User: What surface does this minibinder cover on its target, a GyrI-like domain-containing protein from Enterococcus hulanensis?

Target: MKYKVEARVIESFQVAFMKYEGKIAEANEFFPSVFKSVRGKSNGAPLFNFLKINSEKKEGIMELCVPTSELPIGNAIRTKKMKSFRAICTTHIGSYDTLQNAYHAMYEFAQKNKVALSVTGIREVYIKGPGMFLKGNPDKYITEIQIPVVEK

Starting binder: DPQREFQERLTALIREIAAALRAGESDELVEALEERFDEIMQGSGGLEFDPEEPEAREALAEYREAWQ

This is the structural model for those sequences.
């Protein structure tokens, strides 16, 4: 798969979110709780915001975010405004098993163009993915990856 | 019984999707049916699909097998 890597400014937006610490592969199980807290009323694709990653243990500290203008029901899910930032971005079409190919292309792009990348604040935006009960076709999942650029 | 009707309707739709997959129907048709499932779920007014109900379990298994 061929990747187009572009630099752009990611605009600010409000999210309902929960903080998660644990196995990265298990984090998505908690998205339904965030969606439920705003009664399913989102105005954008759900996303992971990776705060810290331990690659050897495949664990992380991350935020499960649902873009929304709604206030969450209860007190377990909170809101915040995600700040604007500059990033390199690419879109992956396919199963999550091949997502590493997109990251590889982005790091090669950064090295070739001498762009310094942050190790924190990486986002995976799940534009099209599995439903709660019906997974659909993983070959058609659409994920945007956003890696913050380190300013001088 | 609105809950029973809702459950049966979604179960039947899962079977329709599995049948479309086995028949080699277009990706567009399968995606449209899956979107319809999600639309019915979202417009439920509080009704909830039970994936552990015996007929639903069978339908979901048929769906998963159709993807092999």
């Amino acid at each position: 798969m061929k990747y187009k890597v572009e630099a752009r400014v990611i605009e600010s937006f409000q999210v309902a979110f929960m903080k998660y610490e644990g196995k990265i592969a298990e984090a998505n199980e908690f998205f339904p709780s965030v969606f439920k807290s705003v009664r399913g009323k989102s105005n954008g694709a759900p996303l992971f915001n990776f705060l810290k990653i331990n690659s050897e243990k495949k664990e992380g500290i991350m935020e499960l975010c649902v873009p929304t203008s709604e206030l969450p029901i209860g007190n377990a899910i909170r809101t915040k405004k995600m700040k604007s930032f500059r990033a390199i971005c690419t879109t992956h079409i396919g199963s999550y098993d091949t997502l590493q190919n997109a990251y590889h292309a982005m790091y090669e792009f950064a090295q070739k163009n001498k762009v310094a990348l942050s190790v924190t604040g990486i986002r995976e935006v799940y534009i099209k993915g599995p439903g709660m009960f019906l997974k659909g076709n993983p070959d058609k999942y659409i994920t945007e990856i956003q890696i913050p650029v380190v300013e001088k | 019984d609105p809950q029973r009707e809702f459950q049966e309707r979604l179960t039947a739709l899962i079977r329709e999707i599995a049948a479309a997959l086995r028949a080699g129907e277009s990706d567009e048709l399968v995606e449209a049916l899956e979107e319809r499932f999600d639309e019915i779920m979202q417009g439920s007014g509080g009704l909830e699909f039970d994936p552990e109900e015996p007929e639903a379990r069978e339908a979901l298994a048929e769906y998963r097998e159709a993807w092999q």

Expert: It covers a loop bearing the target's hydrophobic F133 and L134, flanked by K128 and K140. All structures and binding effects here are computed, not measured, and may be mistaken.

User: The substitutions are all in the binder. In helix 2, E31 forms salt bridges with target K128 and K140, while loop residue F49 rests on F133. Does E31K+F49Y give the target a stronger partner?

Expert: No, a weaker one is predicted. Y49 still meets F133, but K31 only grazes K128. Facing lysines with another positive charge is the likelier problem.

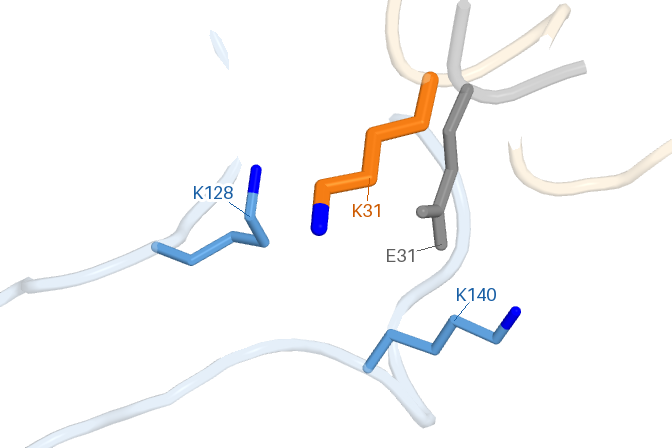
E31K near target K128 and K140, with the old side chain gray, the new one orange and target residues blue. Throughout, dashed lines are the polar contacts of just the one model drawn; some don't hold up in repeat predictions, and the text doesn't count them.

User: Loop residue P51 touches F133. Y63, in helix 3, lies against L134 and hydrogen-bonds to the G136 backbone. True or false: P51V+Y63L binds less well than the starting design, our reference.

Expert: True, far less well in the prediction. No reliable binding arrangement emerges. Leucine cannot make that hydrogen bond, and valine may loosen the binder's loop.

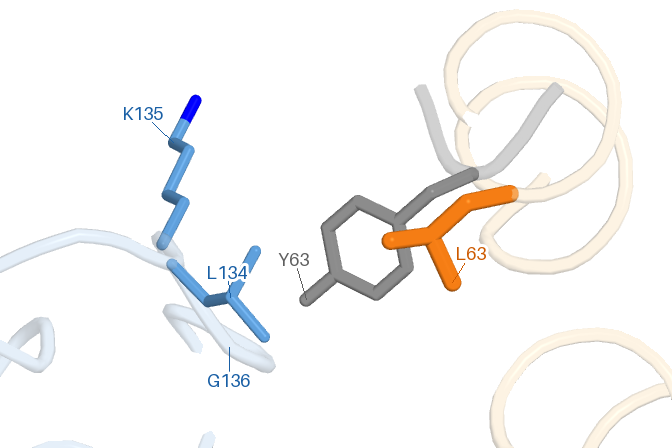
Y63L beside target L134, K135 and G136.

User: M41, in helix 2, also touches F133. Would M41Q+Y63K, again replacing that tyrosine, be a stronger or weaker candidate?

Expert: Much weaker, it seems, with no dependable modelled complex. Both new side chains are polar and may suit the hydrophobic loop poorly.

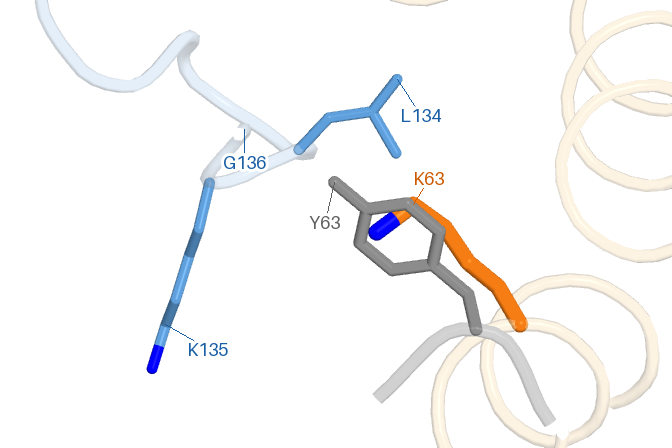
Y63K beside target L134, K135 and G136.

User: Could you check whether M41Y alone, at that F133 contact, makes a stronger partner?

Expert: Yes, a stronger one is predicted, and it becomes the reference. Y41 keeps F133 and reaches M132, plus P32 and K36 on a target helix. Binder D38 gains contact with G131 and a hydrogen bond to the M132 backbone, and S44 bonds to K36, though D27 packs less against K140. The broad ring probably helps by bridging loop and helix.

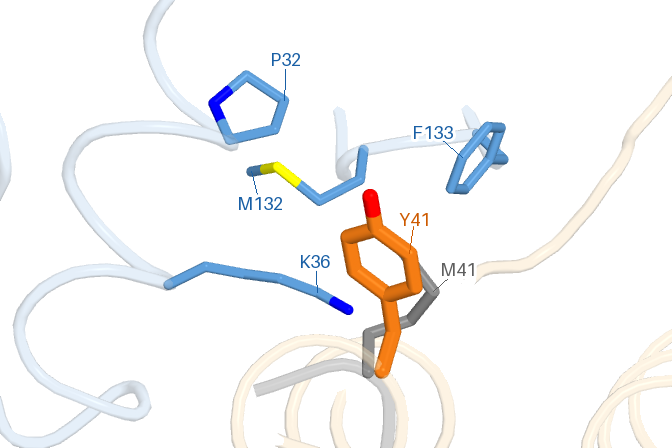
M41Y with target P32, K36, M132 and F133, the old binder overlaid on the new pose.

User: I17, in helix 1, brushes L134, and G43, in helix 2, brushes R39. True or false: I17A+G43S weakens binding.

Expert: False; predicted binding improves, and both are carried forward. A17 has no lasting contact, and S43 only skims R39 and G40. The Y41 backbone gains a hydrogen bond to K36, while D38 loses its new contacts. These shifts do not clearly explain the gain.

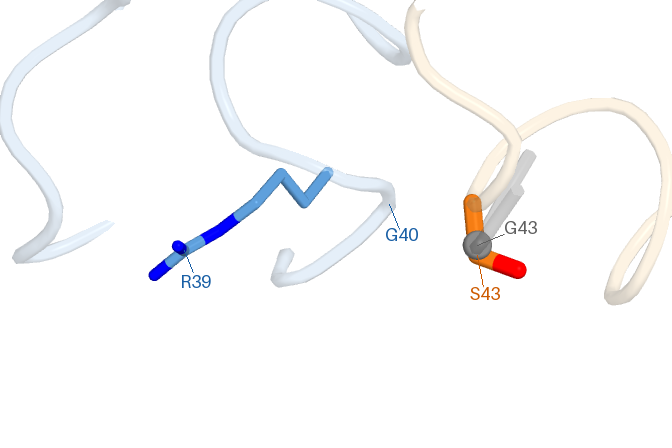
G43S near target R39 and G40.

User: V30, in helix 2, has no persistent target contact. Is V30I a stronger or weaker candidate?

Expert: Neither; it seems equivalent. I30 also stays off the target, so the reference keeps valine.

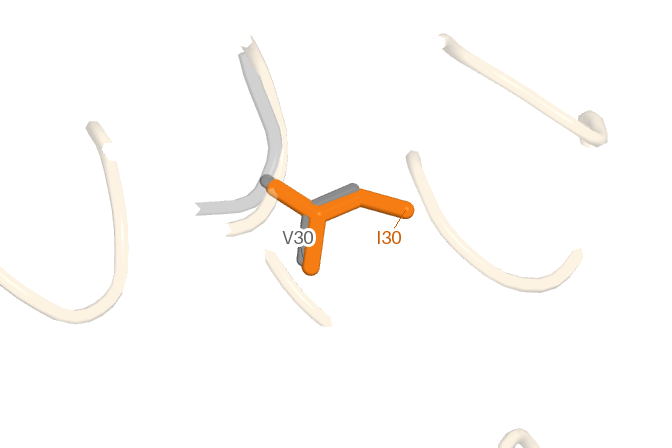
V30I, with no target residue close enough to draw.

User: I14 in helix 1 touches L134. In helix 2, F37 touches F133 and L134, D38 grazes G131 and M132, and Y41 spans loop and helix. Does I14T+F37Y+D38T+Y41D make a stronger partner?

Expert: No, the prediction is weaker. T14 and Y37 keep L134, and T38 grazes G131, but Y37 loses F133 and D41 loses the ring's packing. New salt bridges from D41 and E48 to K36 apparently cannot compensate.

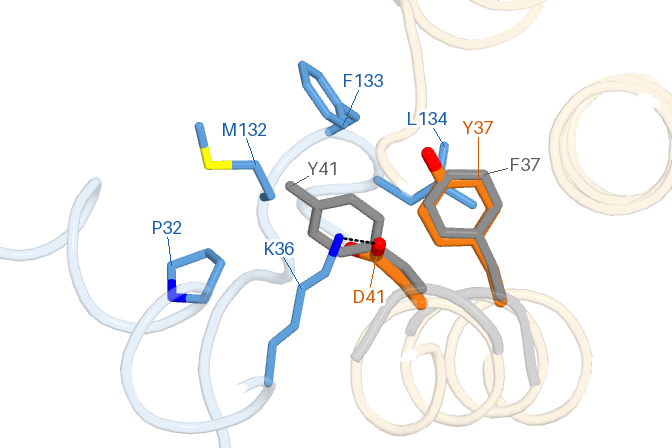
Y41D and F37Y with target P32, K36, M132, F133 and L134.

User: D27, in helix 2, forms a salt bridge with K140. True or false: D27V binds less well.

Expert: True, as modelled. Valine hardly reaches K140 and has no charge, suggesting that the salt bridge matters.

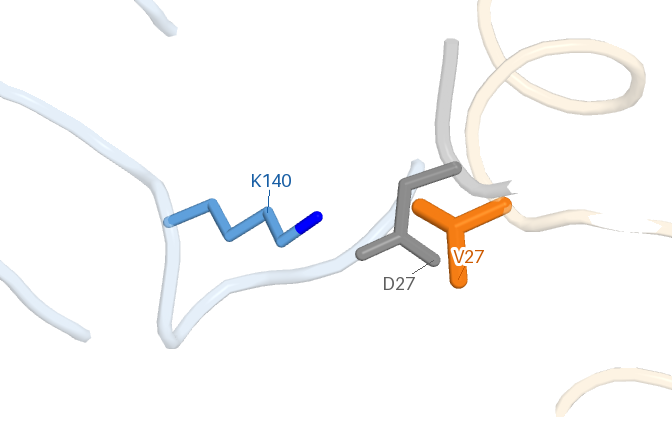
D27V beside target K140.

User: Y41 touches P32, K36, M132 and F133, and W67, in helix 3, covers G136 and N137. Would Y41T+W67R be stronger or weaker?

Expert: Weaker, it seems. R67 keeps those neighbors and hydrogen-bonds to the G136 backbone, but T41 loses steady contact. Binder S44 and L47 lose hydrogen bonds to K36, which pairs with E48 instead. The missing tyrosine ring is the likelier cause.

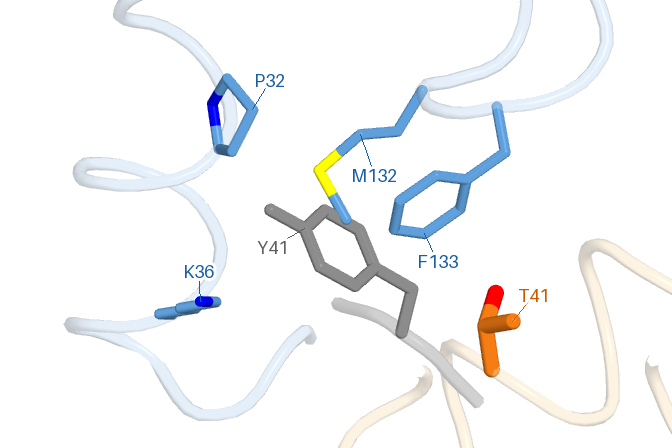
Y41T with target P32, K36, M132 and F133.

User: Does Y41I alone, replacing that same bridging ring, give a stronger partner?

Expert: No, a far weaker one is predicted. I41 touches only F133, and the S44 and L47 bonds to K36 disappear. Hydrophobicity alone looks insufficient; reach and shape probably count.

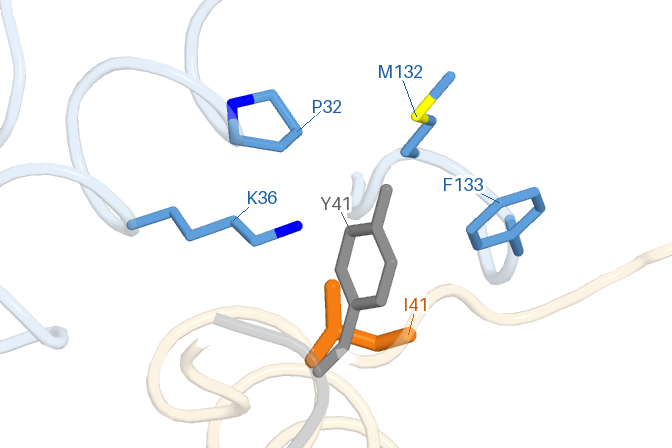
Y41I with target P32, K36, M132 and F133.

User: Along helix 2, E31 pairs with K128, D38 skims the loop, Y41 bridges, and Q42 touches F35. True or false: E31D+D38E+Y41L+Q42Y binds less well.

Expert: False; predicted binding is about equal, and the reference stays. D31 keeps the salt bridge and E38 skims the loop. L41 retains only F133, and the hydrogen bonds to K36 go, but Y42 covers P32, F35 and K36. One ring may be offsetting the loss of the other.

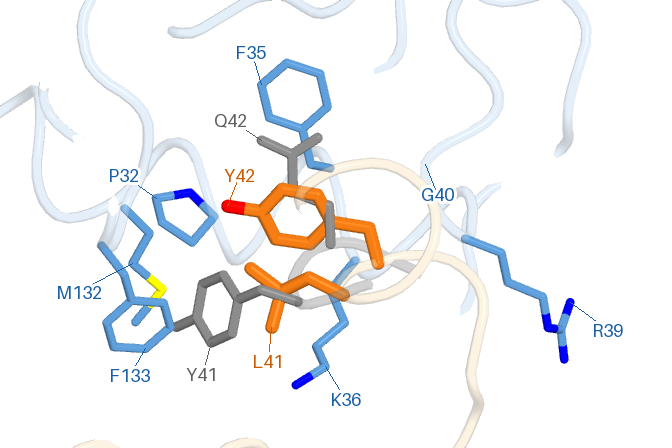
Q42Y and Y41L with target P32, F35, K36, R39, G40, M132 and F133.

User: In helix 3, L60 grazes F133 and L134, while Y63 holds L134 and G136. Is L60F+Y63F stronger or weaker?

Expert: Far weaker, it seems, without a trustworthy modelled complex. F63 lacks the hydrogen-bonding hydroxyl, and F60 may crowd the loop.

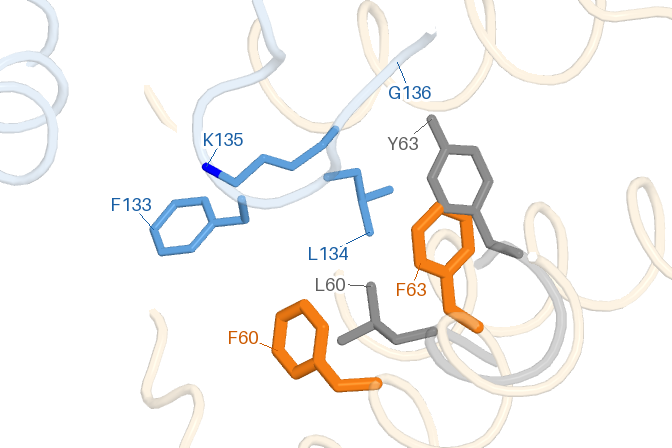
Y63F and L60F with target F133, L134, K135 and G136.

User: E34, in helix 2, lies against L134. Could you check whether E34Y makes a stronger partner?

Expert: No, a much weaker one is predicted, with no convincing placement on the target. Perhaps the ring is too bulky here, or the lost charge matters.

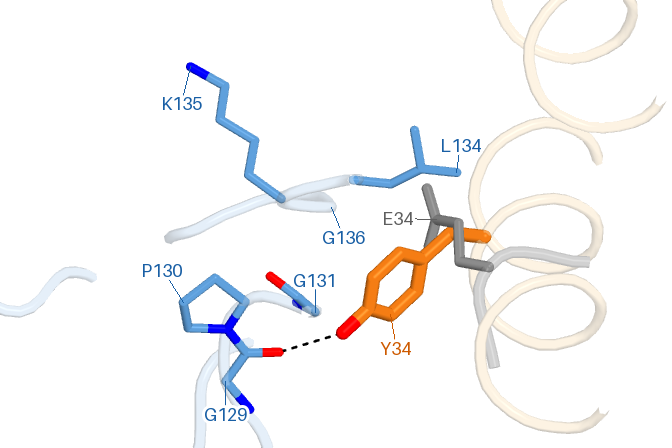
E34Y near target G129, P130, G131, L134, K135 and G136.

User: I14 touches L134, L21 in helix 1 has no steady contact, E31 pairs with K128, and Q42 touches F35. True or false: I14T+L21I+E31D+Q42Y binds less well.

Expert: False; it is predicted to bind better and becomes the reference. T14 keeps L134, I21 stays off the target, and D31 both packs and pairs with K128. Y42 covers P32, F35, K36 and G40, while Y41 gives up P32 and L47 loses its bond to K36. D38 regains G131 and M132, and W67 reaches K140. The neighboring tyrosines plausibly help, though no substitution is isolated.

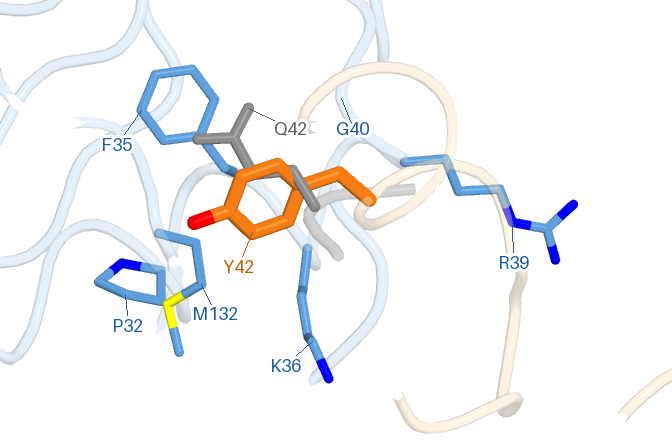
Q42Y with target P32, F35, K36, R39, G40 and M132.

User: Y63 still packs against L134 and bonds to G136. Would Y63F alone be stronger or weaker?

Expert: Weaker, it seems. F63 touches both and L60 settles against F133, but the hydrogen bond is gone and D38 loses G131. Since only a hydroxyl is removed, that bond probably matters.

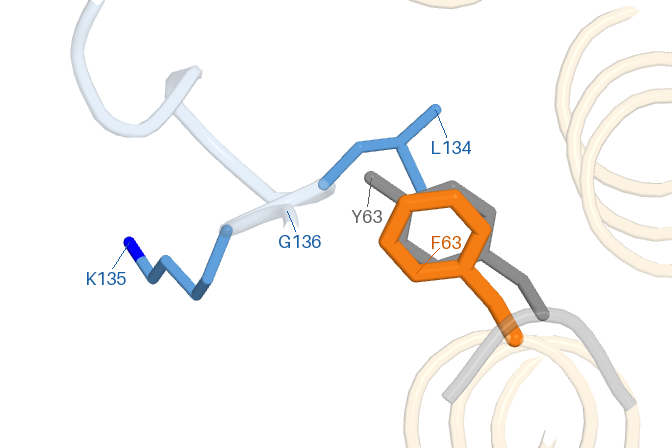
Y63F beside target L134, K135 and G136.

User: T14 and Y63 both touch L134. Does T14V+Y63A give a stronger partner?

Expert: No, the prediction is far weaker. V14 keeps L134 and L60 gains F133, but A63 scarcely reaches L134. D31 packs less against K128, and D38 loses its hold on the loop. Removing both ring and hydroxyl likely does most of the damage.

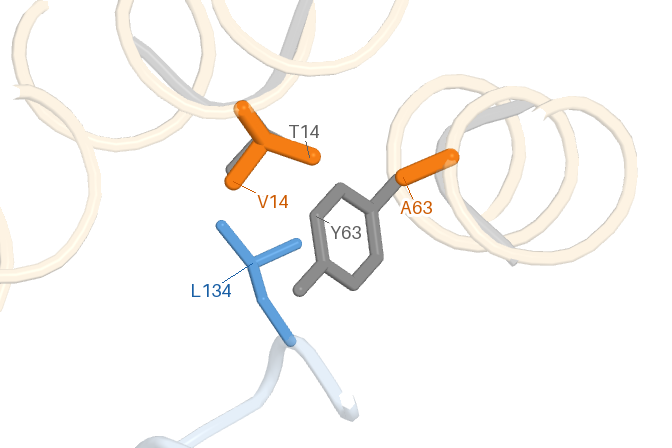
Y63A and T14V with target L134, the old binder overlaid on the new pose.

User: Y42 covers P32, F35, K36 and G40, and L60 grazes F133 and L134. True or false: Y42K+L60E binds less well.

Expert: True, much less well as computed. K42 keeps F35, and backbone hydrogen bonds form from K42 to G40 and L47 to K36. However, E60 has no steady contact, and packing of D31 on K128 and W67 on K140 is lost. Losing the ring and placing charge near the hydrophobic loop could both hurt.

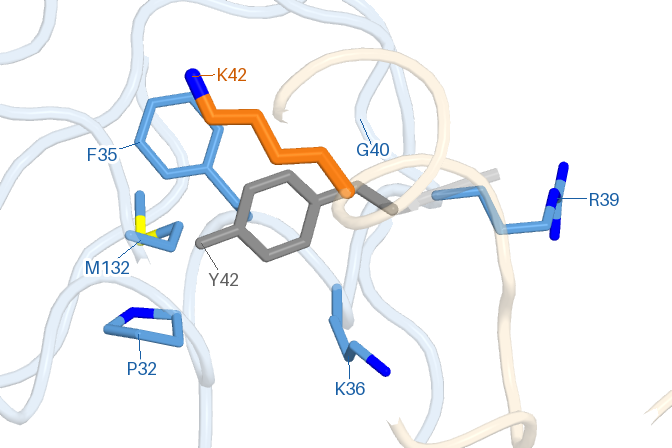
Y42K with target P32, F35, K36, R39, G40 and M132.

User: Which design is best overall?

Expert: The one carrying I14T+I17A+L21I+E31D+M41Y+Q42Y+G43S, predicted to bind far better than the start.

Final binder: DPQREFQERLTALTREAAAAIRAGESDELVDALEERFDEIYYSSGGLEFDPEEPEAREALAEYREAWQ

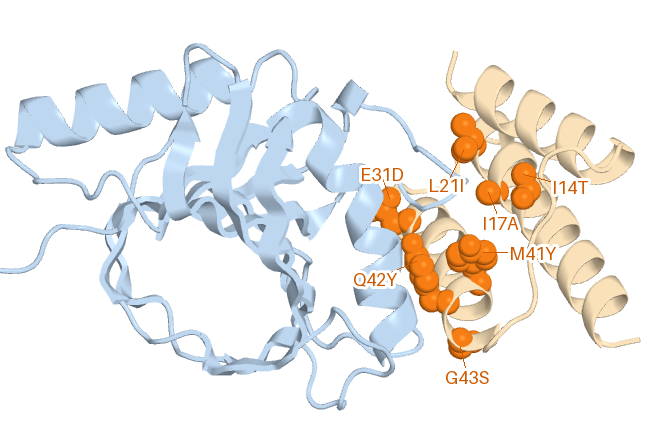
The final complex, target pale blue and binder pale orange, with side chains that differ from the start as orange spheres.

User: What does this target want from a binder?

Expert: The predictions favor surrounding the target's F133 and L134 with largely hydrophobic side chains, including binder F37, F49, P51 and Y63. Position 63 appears to need tyrosine, with its ring against L134 and its hydroxyl bonded to G136, and W67 covers the adjoining stretch. Tyrosines at 41 and 42 extend the interface onto the target's helix around F35 and K36. Acidic residues at 27 and 31 suit K140 and K128, while D38 bonds to the M132 backbone.

The predictions argue against removing the charge at 27, tyrosine at 34, isoleucine at 41 and replacing Y63. Less certainly, since they appear only in combinations, they also disfavor lysine at 31 or 42, small polar residues at 41, and bulk or charge at 60.